Student: The target is a DNA-binding protein from Thermosphaera aggregans: MEKDIEKLKKEIISLIDESTLPVIKEAFYSNPDVEAVMEKLYEQWESNNHAGIPLDYATYEELLLLHKVAKKVVNSPHEELSRSRMRRAMGLPEKTEEKKSGWKRLFKKA

The starting antibody Fv, numbered sequentially along each chain, is: VH: QVQLVESGGGLVKPGGSLRLSCVSSGFTISKNYMSWVRQAPGGGLEWVANINGAGDNKYYVDSVKGRFTSSRDNTKNSLFLQLNSLRAEDTGIYYCTRITLTFSNWGQGTLVTVSS VL: DVVLTQSPLSLPVILGQPASISCRSSQSLTLGGFSFGFNWFQQRPGQSPRRLIYKASHRASGVPERFSGSGSGTDFTLEISRVEAEDVGIYYCMQRLHLPYTFGQGTKVEIK

Structure prediction before any mutation:
């Protein structure tokens, strides 16, 4: 089965990196799922002495994830930015002395 | 516990050669991107070379290109740097490193002195 | 080649007081909104370098909370909130986004 990997890469670049709206880039790159994927791609790209671009190292499934987030961000950039910031606050490692306060519990995911 | 131990440094005249070795323990060197970093007598750090896990993709800083060759023997958990046509400006401490996004391991270094 | 310029090059500090080191890059070190390739290293007297900060702002394992990194693009900062005697040494910024990888000149931190 042939996957349209090149089309997905071009669409992600077009929607995000070629955007003239700073809030779109900020919302996309603030997304924790995007950061996790891009971190993995950066490591692979670096290990290959920077051949190509990091997106060249993505699996089809990783490209689908990035593309899905890119479309959400383009459609609702401020909402997606707020969501990403909320997810980061709720996902931070818990410190013993800074164990969940009342307000932090309100943002914790189920 | 991860350790990197360099050896093979010494005093050599300009134009001479040395072969540096690095032996790792506490992790398997295979599949690891490895680098050589040197430190000049004045303290400056310079990245010199890198090599991928398979040993077939290498990169060198321009000042050493054509003179230095990195290689690895994954069966001996070892990394090598062949230093040829040495110059006075190659003098320094040579560190074997494993640097990834989340890890940074440095050996203790081996001293190379190039002096007439 | 990317040039990293540290300031100051010599930093006398008082125990218990804050300290700050800046690093400026000749090229942007942001890739897709991330600073994955920007690092801070510490070298104590007689020791090999060790990484303090990766991804511009993330502390490496075992690094005390008094160290923090910030910045993006071309301007980066390392801060020590309260200097301790063990913090004496030379601090280097480093980039690994552009080949060849490059280091700053180093900042020597010493107690007044």
């Amino acid at each position: 089965m042939e996957k349209d990997i090149e089309k997905l890469k071009k669409e992600i670049i077009s929607l995000i990196d070629e955007s003239t709206l700073p809030v779109i880039k900020e919302a996309f790159y603030s997304n924790p799922d995007v950061e996790a994927v891009m971190e993995k791609l950066y490591e692979q790209w670096e290990s290959n002495n920077h051949a190509g671009i990091p997106l060249d190292y993505a699996t089809y499934e990783e490209l689908l994830l990035l593309h899905k987030v890119a479309k959400k961000v383009v459609n609702s950039p401020h909402e997606e930015l707020s969501r990403s910031r909320m997810r980061r606050a709720m996902g931070l490692p818990e410190k013993t002395e800074e164990k969940k306060s009342g307000w932090k519990r309100l943002f914790k995911k189920a | 516990q991860v350790q990197l131990v360099e050896s093979g440094g010494g005093l050599v005249k300009p134009g001479g050669s040395l072969r540096l070795s690095c032996v790792s323990s506490g992790f398997t060197i295979s599949k690891n991107y490895m680098s050589w970093v040197r430190q000049a007598p004045g303290g400056g750090l310079e990245w010199v070379a890198n090599i991928n896990g398979a040993g077939d993709n290498k990169y060198y800083v321009d000042s050493v290109k054509g003179r230095f060759t990195s290689s690895r023997d994954n069966t001996k958990n070892s990394l090598f740097l062949q230093l040829n046509s040495l110059r006075a400006e190659d003098t320094g401490i040579y560190y074997c490193t494993r640097i990834t996004l989340t890890f940074s391991n440095w050996g203790q270094g081996t001293l190379v002195t190039v002096s007439s | 080649d990317v040039v990293l310029t540290q300031s100051p090059l010599s930093l006398p500090v008082i125990l218990g007081q804050p300290a700050s080191i800046s690093c400026r890059s000749s090229q942007s070190l942001t890739l897709g909104g991330f600073s994955f390739g920007f690092n801070w290293f510490q070298q104590r007297p007689g020791q090999s370098p060790r990484r303090l900060i990766y991804k511009a702002s993330h502390r490496a394992s075992g690094v005390p909370e008094r160290f923090s990194g910030s910045g993006s693009g071309t301007d980066f900062t390392l801060e020590i909130s309260r200097v301790e005697a063990e913090d004496v040494g030379i601090y280097y910024c480093m980039q690994r986004l552009h080949l060849p990888y490059t280091f700053g000149q180093g900042t020597k931190v010493e107690i007044k």

All structures and binding effects here are predicted, and none are measured.

What does LC G32->A/F36->S do in CDR-L1? LC G32 grazes the target's Y29, while LC F36 rests on its E35, M38, E39 and Y42.

Tutor: Predicted affinity is lower. The pose shifts and LC A32 makes backbone hydrogen bonds to target Y29 and Y42, but LC S36 packs only against Y42. Losing the ring's broad coverage of the helix probably outweighs the new bonds. We keep the starting design as the template.

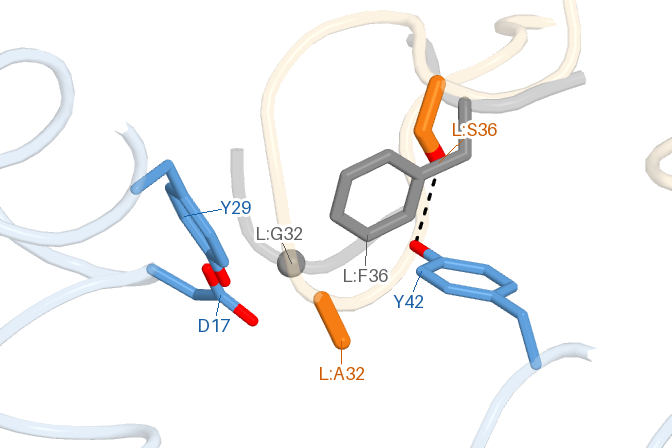
LC G32->A/F36->S near target D17, Y29 and Y42, with old side chains gray (overlaid on the new pose), new ones orange and target residues blue. Dashes in these pictures mark polar contacts in a single prediction; the discussion ignores those that don't recur across predictions.

Student: And LC R96->F/Y101->D in CDR-L3? LC R96 forms a salt bridge with target E46 and a backbone hydrogen bond to Y42. LC Y101 hydrogen-bonds to E46 and H50.

Tutor: Computed binding goes down sharply, and no reliable pose emerges. Removing a positive charge and adding a negative one beside E46 plausibly causes repulsion.

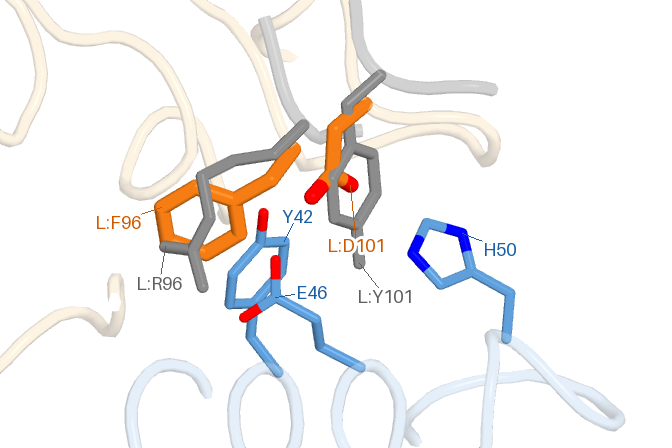
LC R96->F/Y101->D overlaid on the template's pose, with target Y42, E46 and H50.

Student: What about LC G32->P/F34->L? The glycine skims target Y29, and the phenylalanine lies against Y29, E35 and M38.

Tutor: This variant has lower predicted affinity. LC P32 only brushes D17 and Y29, and LC L34 retains just Y29. Leucine probably covers too little surface, though proline may also constrain the loop.

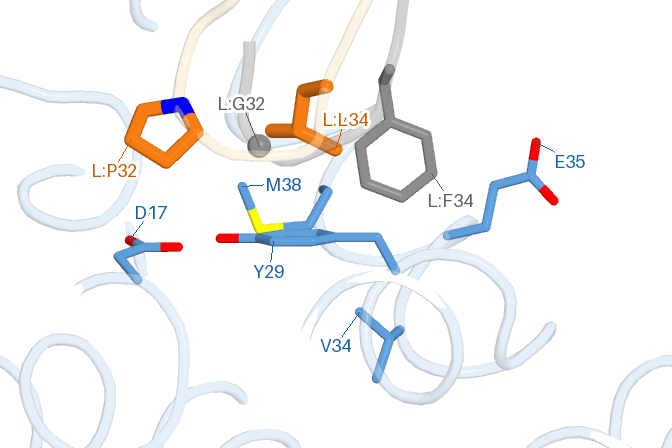
LC G32->P/F34->L with target D17, Y29, E35 and M38.

Student: Take HC T102->K/LC L31->F. HC T102, in CDR-H3, hardly reaches target E43, and LC L31 packs against Y42.

Tutor: Computed binding goes up, making this the template. In a shifted pose, HC K102 lies against E43, and LC F31 contacts M38, Y42, W45, P54 and W103. The ring seems to fill a hydrophobic patch, and lysine suits an acidic neighbor, so either could contribute.

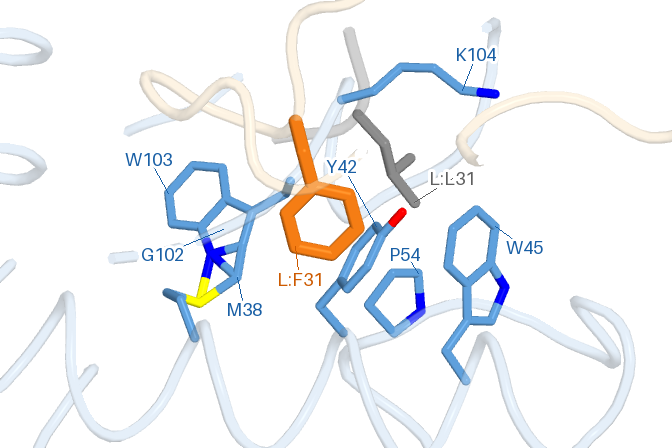
LC L31->F with target M38, Y42, W45, P54 and W103.

Student: How does HC N57->E/LC H58->Y fare? HC N57, in CDR-H2, hydrogen-bonds to the target's N48 backbone and N49. LC H58, in CDR-L2, has no lasting contact.

Tutor: Predicted affinity is lower. HC E57 keeps only a backbone bond to N49, while LC Y58 reaches target E94 and K95. Those distant contacts apparently cannot replace the lost hydrogen bonds.

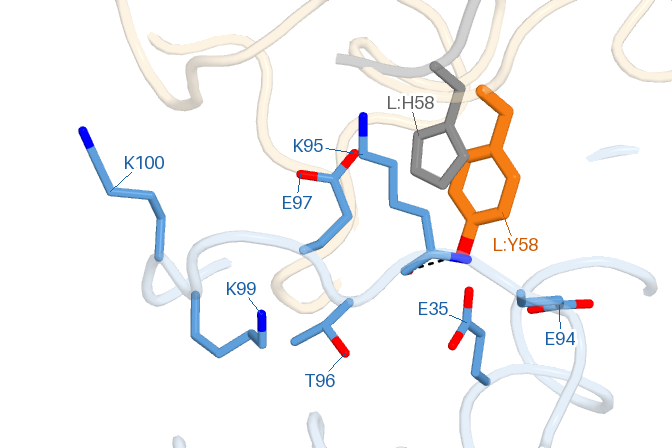
LC H58->Y with target E94 and K95.

Student: Next is LC F36->L/L97->I. LC F36 covers target M38, E39 and Y42. LC L97 packs on W45, and its backbone bonds to H50.

Tutor: Here computed binding goes down steeply. LC L36 scarcely meets M38, LC I97 packs on Y42 instead of W45, and HC Y33 loses N49 as the pose moves. Reshaping two hydrophobic contacts together likely unseats the Fv.

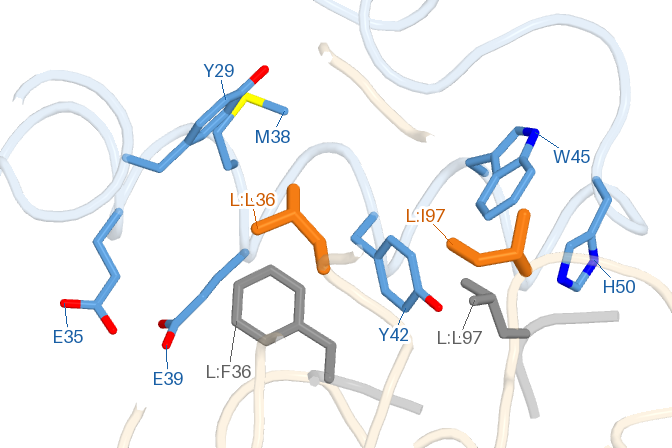
LC F36->L/L97->I with target M38, E39, Y42, W45 and H50.

Student: And LC S61->R/L99->G? LC S61 makes no stable contact, whereas LC L99 sits against the target loop at N49 and H50.

Tutor: Predicted affinity is lower. LC R61 stays out of contact, LC G99 only grazes H50, and HC Y33 and HC N57 lose hydrogen bonds to that loop. The leucine probably helps hold it in place.

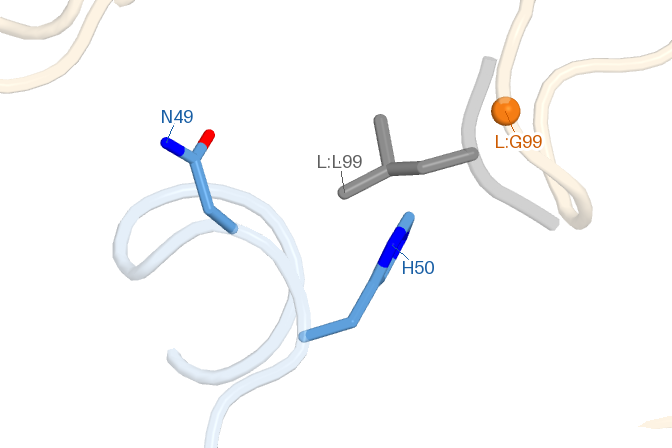
LC L99->G with target N49 and H50.

Student: What happens with LC R96->T/Y101->R? The arginine contacts target Y42 and pairs with E46, and the tyrosine hydrogen-bonds to E46 and H50.

Tutor: Predicted affinity is higher, and both substitutions enter the template. LC R101 takes over the salt bridge to E46, while LC T96 hydrogen-bonds to Y42, E46 and H50. HC N52 also gains a bond to N48. E46 seems to want a positive partner, which can come from either position.

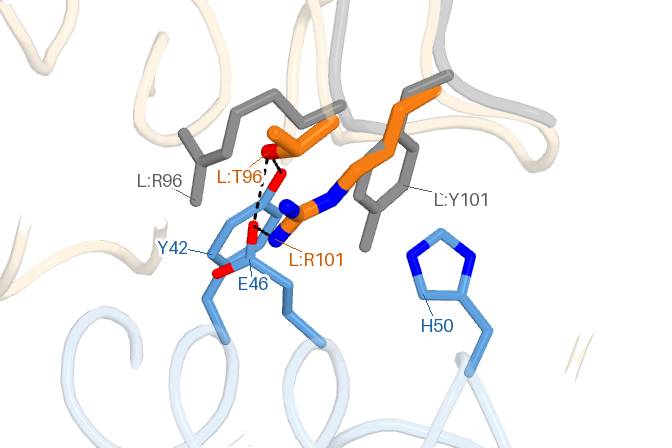
LC R96->T/Y101->R with target Y42, E46 and H50.

Student: Consider HC Y33->F/LC L97->A/L99->M. HC Y33, in CDR-H1, packs on target S47 and N49 and hydrogen-bonds to N49. LC L97 lies on Y42 and W45, and LC L99 on N49 and H50.

Tutor: Computed binding goes down. LC M99 preserves its contacts, but HC F33 loses N49 and LC A97 keeps only a backbone bond to Y42. The missing hydroxyl and reduced packing are both plausible causes.

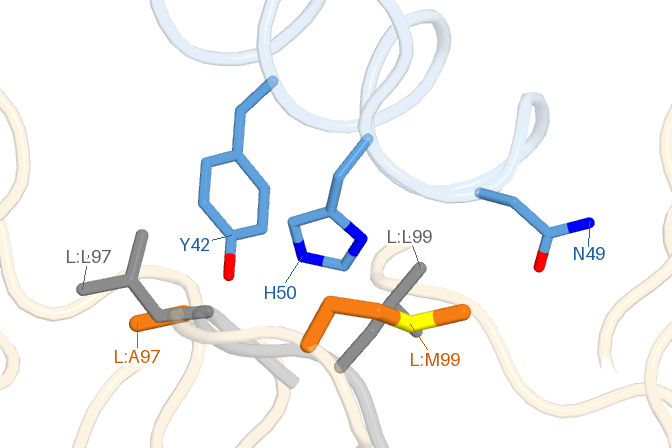
LC L97->A/L99->M with target Y42, N49 and H50, the template overlaid on the new pose.

Student: What of LC K55->S/T96->I? LC K55, in CDR-L2, forms a salt bridge with target E39, and LC T96 bonds to Y42, E46 and H50.

Tutor: Predicted affinity is far lower. LC S55 loses contact, and LC I96 only brushes the threonine's partners. Neither can replace the old polar interactions, which likely leaves two glutamates poorly matched.

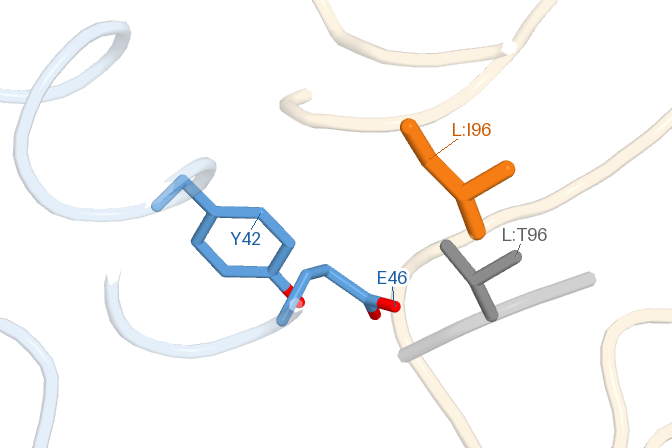
LC T96->I with target Y42 and E46.

Student: And HC N57->S/LC G33->N? HC N57 bonds to target N48 and N49, while LC G33 has no regular partner.

Tutor: Computed binding goes up, so this becomes the template. HC S57 gives up N48 but, unlike the earlier glutamate, keeps both bonds to N49. LC N33 adds packing on Y29, which may supply the gain.

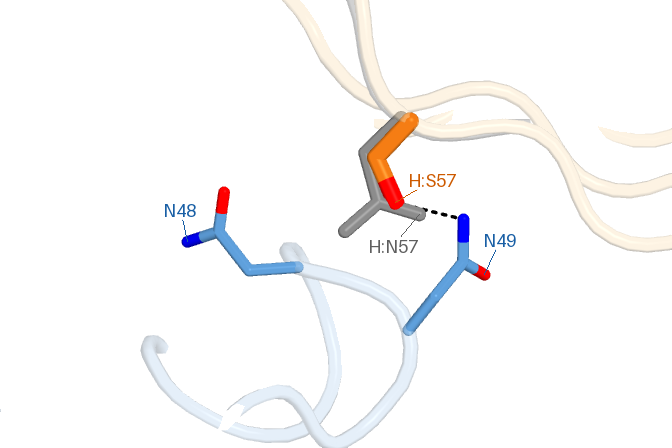
HC N57->S with target N48 and N49, the template overlaid on the new pose.

Student: How about HC N52->Y/LC F36->Y? HC N52 hydrogen-bonds to target N48, and LC F36 spans M38, E39 and Y42.

Tutor: The predicted affinity is much lower. LC Y36 keeps the same partners. HC Y52 packs on N48 and N49 and bonds to N49, but the pose shifts and HC S57 loses both its bonds. Crowding at the loop is possible, though the new LC hydroxyl could also be at fault.

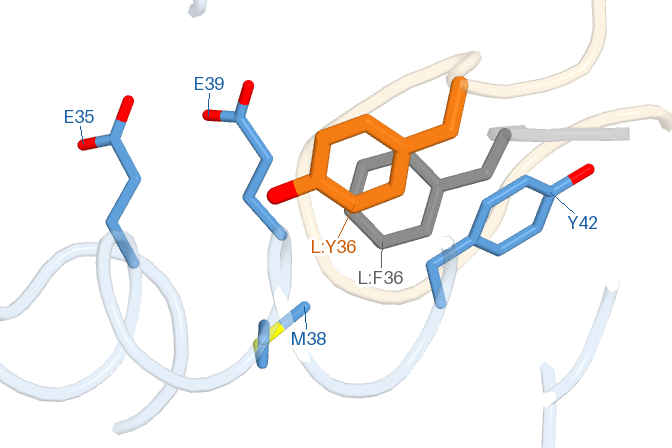
LC F36->Y with target E35, M38, E39 and Y42.

Student: Then HC L101->G/LC F36->L/L99->R? HC L101 packs on target E39 and E43, LC F36 on M38, E39 and Y42, and LC L99 on N49 and H50.

Tutor: Computed binding goes down. HC G101 offers only a backbone bond to E43, and LC L36 loses M38. LC R99 still contacts the loop, so thinner packing along the helix is the likelier cause.

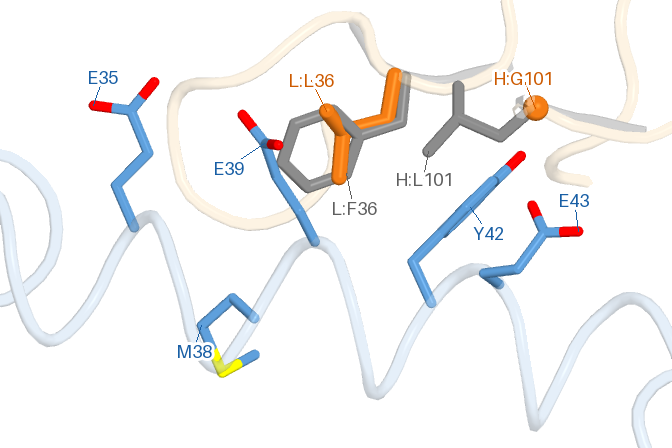
HC L101->G/LC F36->L with target M38, E39, Y42 and E43.

Student: What does HC N50->L/LC F34->S do? HC N50 is at the edge of target N49, and LC F34 covers Y29, E35 and M38.

Tutor: It leaves predicted affinity far lower. HC L50 remains marginal, LC S34 only skims E35, and HC N52 loses its bond to N48. As with leucine at LC 34, losing the ring probably matters.

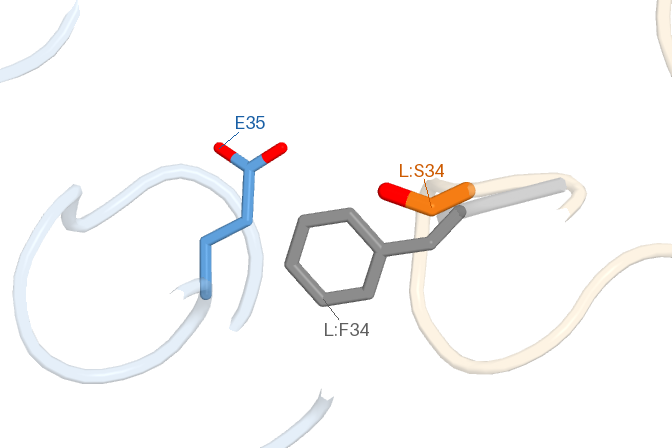
LC F34->S with target E35, the template overlaid on the new pose.

Student: And HC Y59->W/LC F34->Y/F36->W? HC Y59 grazes target N49. LC F34 rests on Y29, E35 and M38, and LC F36 on M38, E39 and Y42.

Tutor: Predicted affinity is higher, and the template takes all three. HC W59 stays peripheral. LC Y34 loses M38 but bonds to the Y29 backbone, LC W36 extends to E35, and LC N33 gains a bond to S30. Larger rings seem to suit these helices, even though CDR-L3 loses hydrogen bonds to Y42.

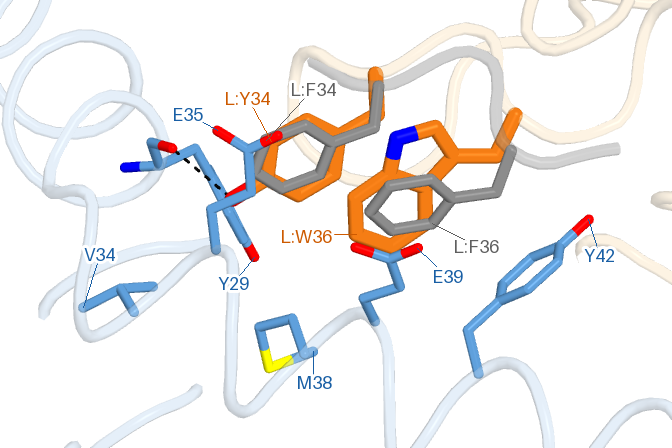
LC F34->Y/F36->W with target Y29, E35, M38, E39 and Y42.

Student: What about HC L101->R/LC L97->V? HC L101 packs on target E39 and E43, with a backbone bond to E46. LC L97 lies on Y42 and W45 and bonds to H50.

Tutor: Computed binding goes down a long way, with no dependable pose to explain it. Arginine may fit poorly despite the nearby acids, or valine may be too short for W45.

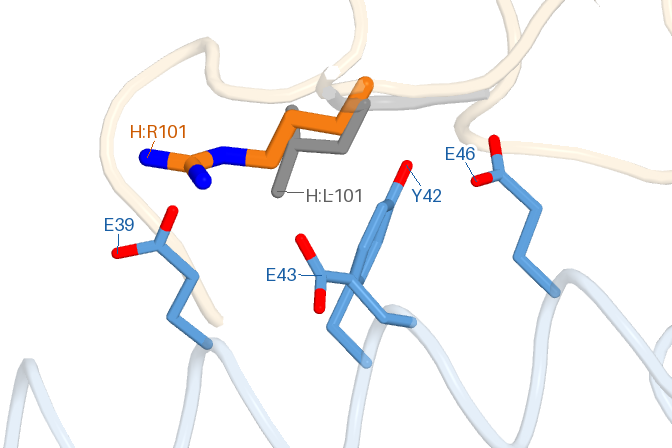
HC L101->R overlaid on the template's pose, with target E39, Y42, E43 and E46.

Student: And HC N50->D/L101->Y? The asparagine barely reaches target N49, and the leucine contacts E39, E43 and E46.

Tutor: Predicted affinity is far lower, again without a trustworthy pose. Tyrosine might crowd the helix, or aspartate might be unwelcome near an acidic surface.

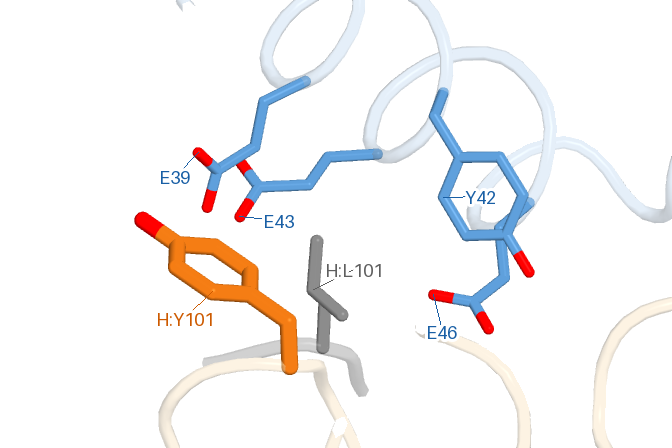
HC N50->D/L101->Y is represented by HC L101->Y, overlaid on the template's pose with target E39, Y42, E43 and E46.

Student: Which design is best overall?

Tutor: The template carrying HC N57->S/Y59->W/T102->K and LC L31->F/G33->N/F34->Y/F36->W/R96->T/Y101->R. Its modelled interface is confident, and its predicted affinity is far higher than at the start.

Its sequence is: VH: QVQLVESGGGLVKPGGSLRLSCVSSGFTISKNYMSWVRQAPGGGLEWVANINGAGDSKWYVDSVKGRFTSSRDNTKNSLFLQLNSLRAEDTGIYYCTRITLKFSNWGQGTLVTVSS VL: DVVLTQSPLSLPVILGQPASISCRSSQSLTFGNYSWGFNWFQQRPGQSPRRLIYKASHRASGVPERFSGSGSGTDFTLEISRVEAEDVGIYYCMQTLHLPRTFGQGTKVEIK

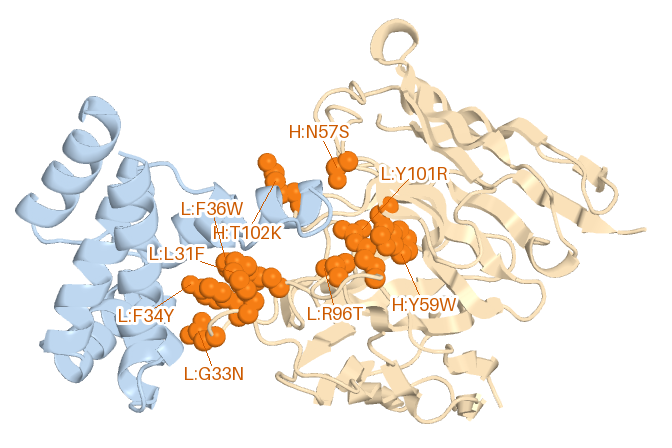
The final complex, with the target pale blue, the binder pale orange and substituted side chains as orange spheres.

Student: What does this target want from a binder?

Tutor: The predictions favor aromatic rings at LC 31, 34 and 36 over the target's Y29, M38 and Y42, with LC N33 bonding to E26 and S30. They favor positive charges by the glutamates: LC K55 at E39, HC K102 at E43 and LC R101 at E46, assisted by the small, polar LC T96. Leucines suit HC 101 on the helix, LC 97 on W45 and LC 99 on H50. The target's N48 and N49 take hydrogen bonds from HC Y33, N52 and S57.

They disfavor shrinking those rings, replacing those leucines, stripping the glutamates of partners, and adding acids or bulk close to E46 and N49. Since every variant combines substitutions, each single preference remains an inference.